# Tuning an antibody against DWQ28_09275

The target is the UPF0102 protein DWQ28_09275 from Pseudomonadota.

Target sequence: MIRIIGQRWEVCAAQFLRTREVTTIASNVRSRFGEIDLVALDGDTLVFIEVKFRATSRFGPASFSVTKRQQRRIALTADVFRSQHVEYCHWHCRFDIIGFDQSEGQIRLTWLQAAFYNTE

Starting antibody Fv, numbered sequentially along each chain: VH: EVQLVESGGGLVQPGRSLRLSCAASGFIDILDSMHWARQVPGKGLEWVSGIILFINSIEYADSVKGRFAMSRDNAKNSLYLEMNSLRTEDTALYYCAKNVFIDNDGIGSGMGVWGQGTTVTVSS VL: DIQMTQSPSSLSASVGDRVTITCRASQSIVNYLSWYQQKPGKAPKLLINSASSLESGVPPWFSGSGSGTDFTLTISSLQPEDFATYYCQQSKTNKYTFGQGTKVEIK

The predicted pose of the binder on its target:
């Protein structure tokens, strides 16, 4: 149930991104280092997206974040993805967070573009 | 198993209005998209409009934008197409359709569920 | 808007023939391409989702390939029930478009 619910939030994020002309090209990308929820194209930018859900919204939207360990795992997995997809290997990369939280029986979406950077 | 049944077609004069209904039986996932497509007899398929249910995002083909409006009634599990300022060129068989996903990851936007269609004839 | 061009518009073939239908998009649609079969008097039937994913119940002699702008539907050994009109359709944007169709007729 919870794993299925998590995957459904990723679908919601992909649908939202399509309305912003950001096209999902892969989901649930795995490597020996970690996992990336969504990979998408925003113009000429290759975007790696982490999708998060919180059952409460008492923390503001700016509090969505990933740990430095998770940032490194995402960045390493992004490098693996780029090495496997030659058509994107020259593209500028960006790391985003899409967060969902529940407020007053409603779901709010927060899109944090360039939420963290690959420090290589 | 999802089934779609269209209704509300008929003969109308140019400039008049008509509302098509698409009744869904079975489970409609809130993450699905639903669509109207049309086909003039002996001609190709034309996409008319679509809705992404969860985010309530609606788009229209340019040929109908400003004249047609999609809506839905979640309680009745129904989708509607309100067709205003009808033209002879709108004469067609109108289909309701729903996407299917390839797997649980929400990949795939092919329209895998179709109704039988309802005929709209715009003629004086 | 993204335009979809199918080739050929029609073809004649015999049972057992290998049939290839192509579809070209006016811009990259990644793999957001579906193929449909339509027989006279029937609703379209989805054959291929996401360029190459065969839908359940579709015969194994159908296959799809391609990405970006150029896509191919292949019928490796045409059967009597496969005489129909075939459509490609893009869903990269929320404004879908169909190709003009390819009619496959008995020779």
């Amino acid at each position: 149930m919870i794993r299925i619910i998590g995957q459904r939030w990723e679908v919601c994020a992909a649908q939202f991104l399509r309305t912003r002309e950001v096209t999902t090209i892969a989901s649930n990308v795995r490597s020996r280092f970690g996992e990336i929820d969504l990979v998408a194209l925003d113009g000429d930018t290759l975007v790696f997206i982490e999708v998060k859900f919180r059952a409460t919204s008492r923390f503001g939207p700016a509090s969505f974040s990933v740990t430095k360990r998770q940032q490194r795992r995402i960045a390493l997995t992004a490098d693996v993805f780029r090495s496997q997809h030659v058509e994107y290997c020259h593209w500028h990369c960006r790391f985003d967070i899409i967060g969902f939280d529940q407020s007053e029986g409603q779901i709010r979406l927060t899109w944090l573009q360039a939420a963290f950077y690959n420090t290589e | 198993e999802v089934q779609l049944v269209e209704s509300g077609g008929g003969l109308v004069q140019p400039g008049r209005s008509l509302r098509l209904s698409c009744a869904a039986s079975g489970f409609i996932d809130i993450l699905d998209s639903m669509h109207w497509a049309r086909q003039v007899p002996g001609k190709g398929l034309e996409w008319v409009s679509g809705i992404i249910l969860f985010i309530n995002s609606i788009e229209y083909a340019d040929s109908v934008k400003g004249r047609f409006a999609m809506s839905r009634d979640n309680a009745k599990n129904s989708l509607y197409l309100e067709m205003n300022s009808l033209r002879t060129e709108d004469t067609a068989l109108y289909y309701c359709a729903k996407n299917v996903f390839i797997d649980n990851d929400g990949i795939g936007s092919g329209m895998g569920v179709w109704g039988q269609g309802t005929t709209v004839t715009v003629s004086s | 808007d993204i335009q979809m061009t199918q080739s050929p518009s029609s073809l004649s073939a015999s049972v057992g023939d290998r049939v290839t239908i192509t579809c070209r998009a006016s811009q990259s649609i990644v793999n957001y391409l579906s193929w449909y079969q339509q027989k006279p008097g029937k609703a379209p039937k989805l054959l291929i989702n996401s360029a190459s994913s065969l839908e359940s119940g579709v015969p194994p002699w159908f296959s799809g390939s391609g990405s970006g702008t150029d896509f191919t539907l292949t019928i490796s050994s045409l059967q009597p029930e496969d005489f129909a009109t075939y459509y490609c359709q893009q869903s990269k944007t929320n404004k879908y478009t169909f190709g003009q169709g390819t009619k496959v007729e008995i020779k």

All structures and binding outcomes here are computed predictions, not laboratory measurements.

## 1. What does heavy-chain Ile55Asn do?

Heavy-chain Ile55, in CDR-H2, grazes target Gln15, Phe16 and Thr19. Swapping in asparagine is predicted to impair binding severely, so the starting design remains the template for further swaps. No reliable pose emerges, but a small polar amide may be a poor neighbor for target Phe16.

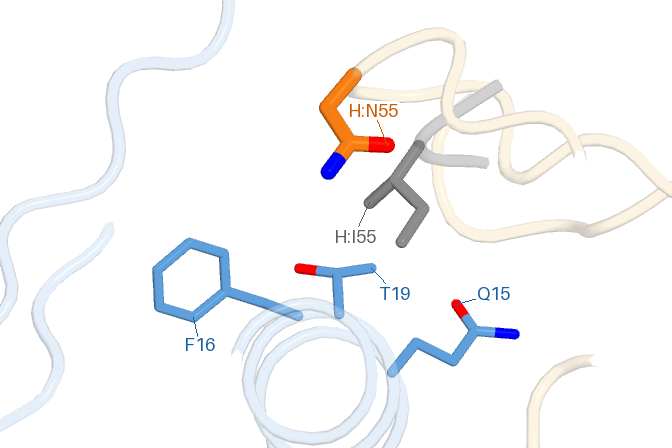
Heavy-chain Ile55Asn beside target Gln15, Phe16 and Thr19, with the old side chain gray, the new one orange and target residues blue. Here and below, any dashes link polar atoms that lie close in one sampled model; some don't hold up in repeat predictions, and the text doesn't count them.

## 2. What if two charges go?

Heavy-chain Asp29Ala removes a CDR-H1 salt bridge to target Arg8, while light-chain Lys92Val replaces a CDR-L3 residue resting on target Thr23. Predicted affinity falls sharply, and both swaps are dropped. The lost salt bridge is a plausible cause, though the pose is uncertain and neither swap is tested alone.

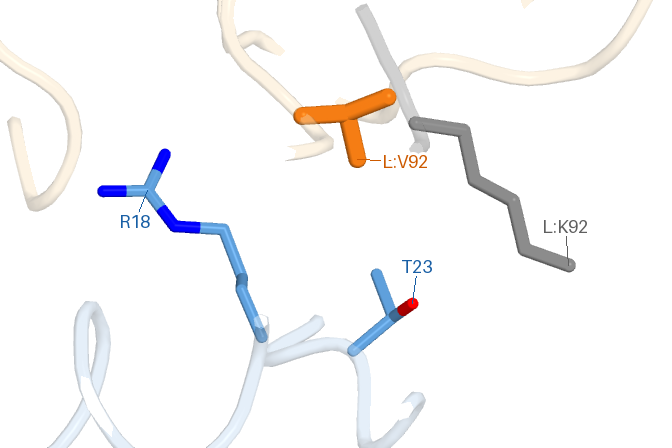
Light-chain Lys92Val with target Arg18 and Thr23.

## 3. How do heavy-chain Ile55Met and Gly106Thr fare?

Heavy-chain Ile55 skims target Gln15, Phe16 and Thr19, and heavy-chain Gly106, in CDR-H3, brushes target Val11. With both swapped, the modelled interface improves, giving a new template.

The methionine settles against target Phe16 and Thr19, the threonine just reaches target Ser27, and heavy-chain Phe54 picks up target Leu109. Closer nonpolar packing may explain the gain, but either swap could contribute.

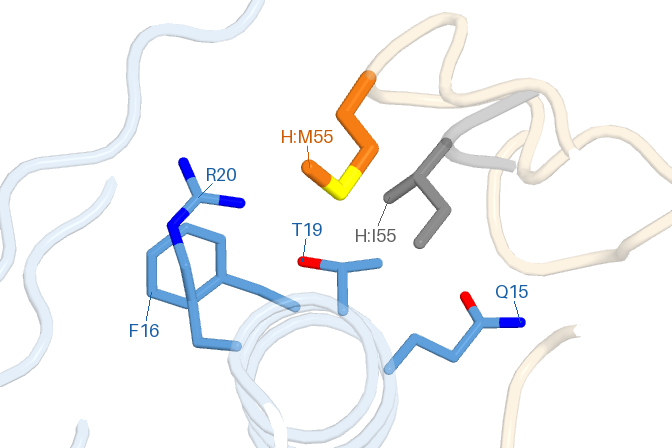
Heavy-chain Ile55Met with target Gln15, Phe16, Thr19 and Arg20.

## 4. Does heavy-chain Asp105Ser matter?

In the template, this CDR-H3 aspartate makes only glancing contact with target Ser27. Predicted affinity holds about steady, and the swap is not kept. The serine grazes target Val11. Heavy-chain Thr106 gains packing against target Leu38 while heavy-chain Phe54 loses target Leu109, perhaps an even trade.

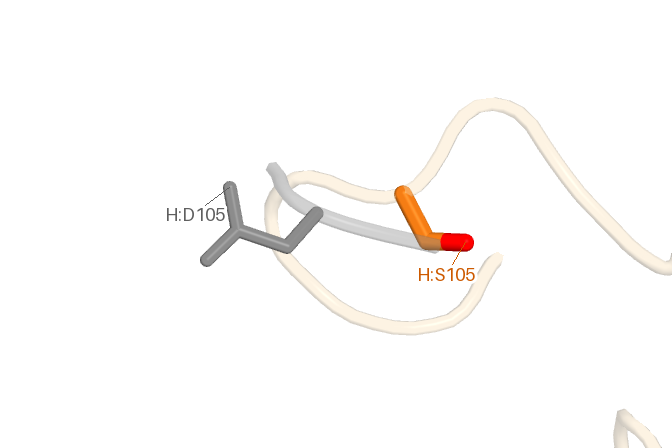
Heavy-chain Asp105Ser, with the old binder overlaid on the new pose and no target residue near enough to draw.

## 5. What does a ring do at heavy-chain position 55?

Heavy-chain Met55Tyr replaces the methionine lying against target Phe16 and Thr19. The swap is computed to be favorable and joins the template.

Tyrosine keeps both contacts, adds target Gln15 and Leu109, and hydrogen-bonds to the backbone of target Cys12. Elsewhere, heavy-chain Phe54 gives up target Leu109, and light-chain Thr93 gains a backbone hydrogen bond to target Arg18. A broad ring with a polar tip seems to cover this helix better than a flexible chain.

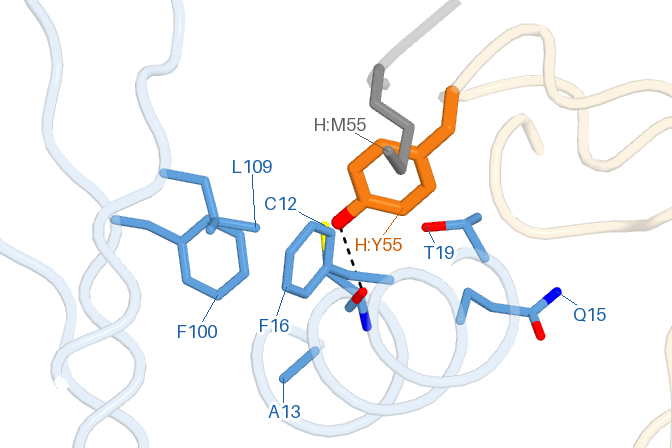
Heavy-chain Met55Tyr among target Cys12, Gln15, Phe16, Thr19 and Leu109.

## 6. What comes of heavy-chain Leu31Ile with light-chain Asn94Ser?

The CDR-H1 leucine touches target Ile5, Arg8, Val11 and Cys12, and its backbone bonds to target Gln15. The CDR-L3 asparagine lies against target Arg18, hydrogen-bonding to its side chain and backbone. The modelled interface deteriorates, so the template stands.

Isoleucine loses target Ile5 and Cys12, and serine hardly reaches target Arg18. Either loss could be responsible.

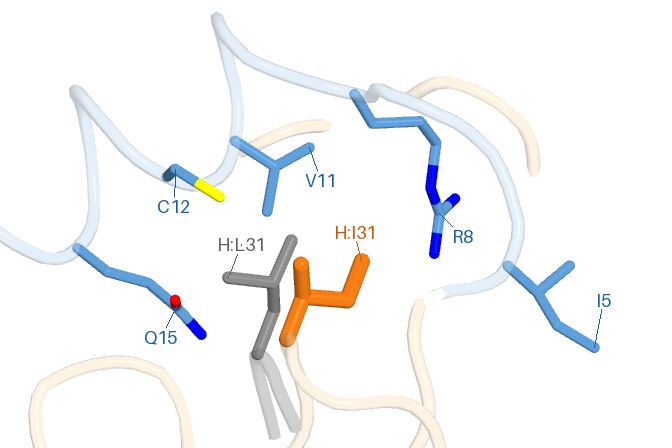
Heavy-chain Leu31Ile with target Ile5, Arg8, Val11, Cys12 and Gln15.

## 7. How does heavy-chain Leu31Ile fare in different company?

This step combines it with heavy-chain Ser33Glu and Phe54Trp. The leucine has the contacts just described, the CDR-H1 serine has no steady partner, and the CDR-H2 phenylalanine meets target Cys12 and Ile107. Predicted affinity rises, and all three swaps enter the template.

Glutamate forms a salt bridge with target Arg18 and a hydrogen bond with target Gln15. Tryptophan adds target Phe16 and Phe100 and also bonds to Gln15. Some contacts go, including the bond from heavy-chain Tyr55 to target Cys12, and isoleucine again touches less than leucine. Charge pairing and the larger ring probably outweigh these losses, though no single swap can claim the gain.

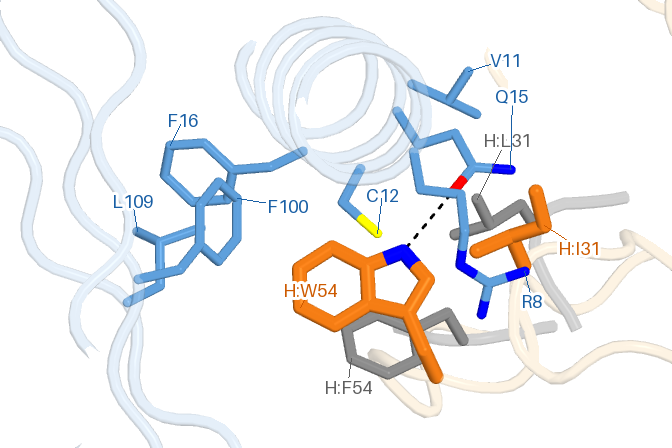
Heavy-chain Leu31Ile and Phe54Trp with target Arg8, Val11, Cys12, Gln15, Phe16 and Phe100.

## 8. What happens with light-chain Tyr96Thr?

This CDR-L3 tyrosine lightly touches target Arg18. The swap leaves predicted binding much the same and is set aside. Threonine finds no lasting contact, suggesting that the ring contributes little at the interface.

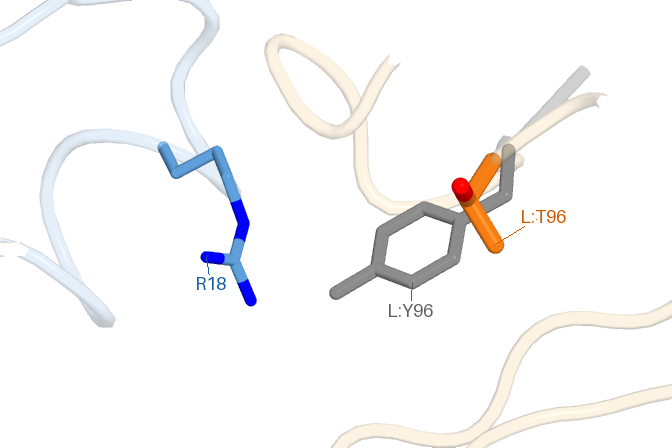
Light-chain Tyr96Thr near target Arg18.

## 9. What if both CDR1 loops change?

The swaps are heavy-chain Ile31Met and light-chain Val30Ile and Tyr32Ser. Beforehand, the isoleucine contacts target Arg8, Val11 and Gln15, and the valine meets target Ile25. The tyrosine covers target Thr23 and Thr24, bonding to the latter's backbone. The combination is computed to be unfavorable and is discarded.

Methionine preserves the old contacts, and the new isoleucine shifts to target Thr23 and Leu41. Serine merely brushes target Thr23, so losing the tyrosine's packing and hydrogen bond is a likely, though unisolated, cause.

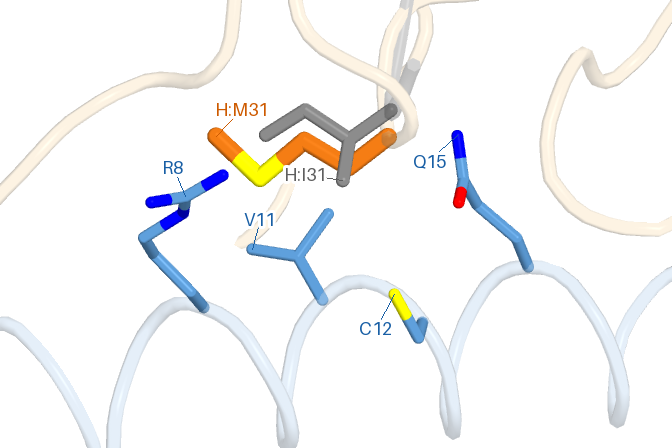
Heavy-chain Ile31Met with target Arg8, Val11, Cys12 and Gln15.

## 10. What do heavy-chain Ile30Trp and Ser109Gln change?

The CDR-H1 isoleucine skims target Arg8 and Ile107, and the CDR-H3 serine grazes target Arg18. Predicted affinity scarcely moves, and the template stays. Tryptophan now lies against target Trp9 and Cys12, and glutamine hydrogen-bonds to target Arg18. The contacts do not explain why no benefit follows.

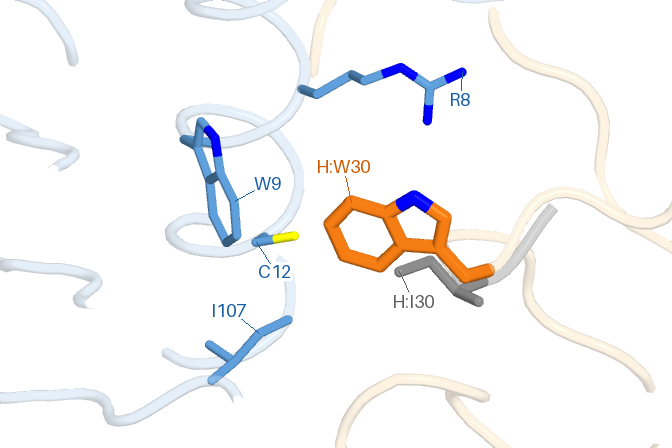
Heavy-chain Ile30Trp with target Arg8, Trp9, Cys12 and Ile107.

## 11. How does light-chain Asn94Ala play out?

The asparagine hydrogen-bonds to target Arg18 and rests against both it and target Thr19. The swap is computed to be roughly neutral and is not adopted. Alanine keeps only a faint contact with Arg18, possibly tolerated because heavy-chain Glu33 now engages that arginine.

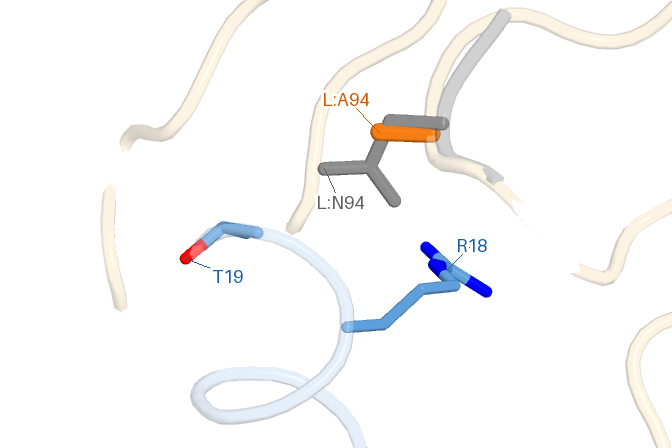
Light-chain Asn94Ala beside target Arg18 and Thr19.

## 12. What is the effect of two more aspartates?

Heavy-chain Asn104Asp alters a CDR-H3 residue that just reaches target Gln7, and light-chain Val30Asp replaces the valine on target Ile25. The pair is predicted to impair binding and is left behind.

Heavy-chain Asp104 has no stable partner, while light-chain Asp30 only grazes target Thr23. Putting a charge where a nonpolar contact sits may be costly, though either swap could matter.

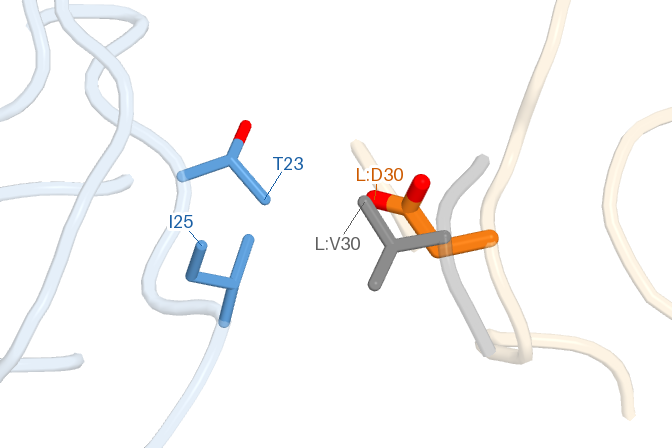
Light-chain Val30Asp with target Thr23 and Ile25.

## 13. What if three starting residues return?

This step makes heavy-chain Glu33Ser, Trp54Phe and Tyr55Ile. The glutamate engages target Gln15 and Arg18, the tryptophan meets target Cys12, Gln15, Phe16, Phe100 and Ile107, and the tyrosine covers target Phe16 and Thr19. Predicted affinity falls, leaving the template intact.

Isoleucine retains the tyrosine's partners, but serine has none, and phenylalanine loses target Gln15 and Phe16. This suggests that the polar bonds and broader ring matter, without separating their roles.

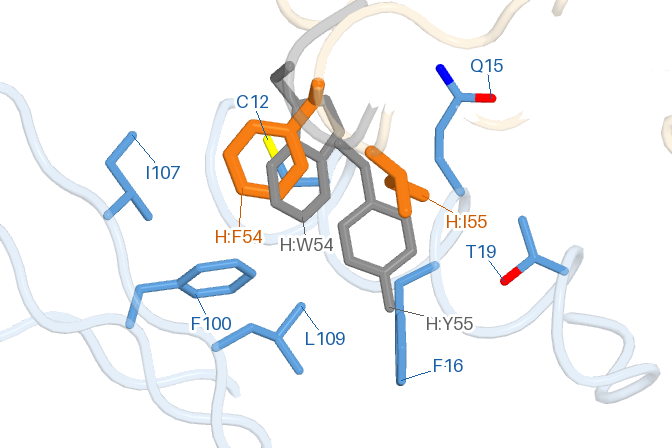
Heavy-chain Trp54Phe and Tyr55Ile with target Cys12, Gln15, Phe16, Thr19, Phe100 and Ile107.

## 14. How do heavy-chain Ile31Leu and Glu33Asp combine with light-chain Thr93Ala?

The isoleucine contacts target Arg8, Val11 and Gln15, the glutamate bonds to target Gln15 and Arg18, and the CDR-L3 threonine brushes that arginine. The modelled interface deteriorates, and the swaps are dropped. All three new residues keep the same partners, so the contacts offer no explanation.

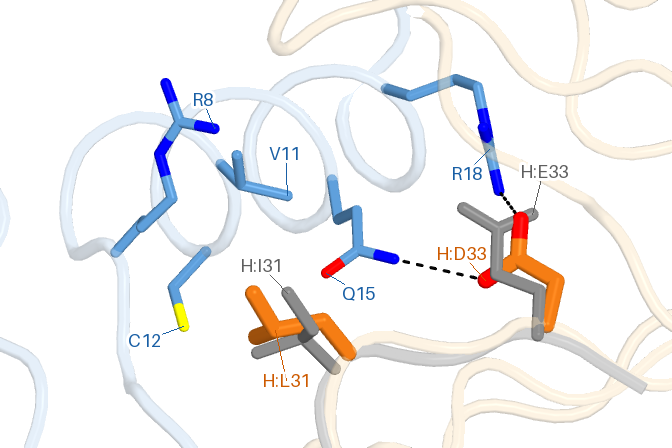
Heavy-chain Ile31Leu and Glu33Asp with target Arg8, Val11, Cys12, Gln15 and Arg18.

## What does this target want from a binder?

The best design is the template from step 7, predicted to bind far better than the start. It carries heavy-chain Leu31Ile, Ser33Glu, Phe54Trp, Ile55Tyr and Gly106Thr.

Final sequence: VH: EVQLVESGGGLVQPGRSLRLSCAASGFIDIIDEMHWARQVPGKGLEWVSGIILWYNSIEYADSVKGRFAMSRDNAKNSLYLEMNSLRTEDTALYYCAKNVFIDNDTIGSGMGVWGQGTTVTVSS VL: DIQMTQSPSSLSASVGDRVTITCRASQSIVNYLSWYQQKPGKAPKLLINSASSLESGVPPWFSGSGSGTDFTLTISSLQPEDFATYYCQQSKTNKYTFGQGTKVEIK

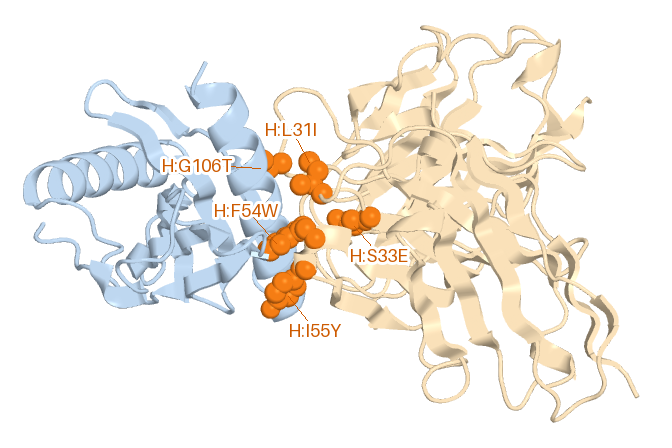
The final complex, with the target pale blue, the binder pale orange and side chains that differ from the start as orange spheres.

The predictions favor heavy-chain aromatics against the target helix around Cys12, Phe16 and Thr19. Heavy-chain Tyr55 has the clearest individual support. Heavy-chain Trp54 is favored within a group that includes Glu33, which pairs with target Gln15 and Arg18, and nonpolar Ile31, which covers target Arg8 and Val11.

They also favor keeping acidic heavy-chain Asp29 opposite target Arg8, and nonpolar light-chain Val30 and aromatic Tyr32 against the target strand from Thr23 to Ile25, though this evidence comes from combined swaps. They argue against asparagine at heavy-chain position 55 and, less directly, against an acid at light-chain position 30 or a small residue at light-chain position 32. Extra contacts alone do not guarantee higher predicted affinity.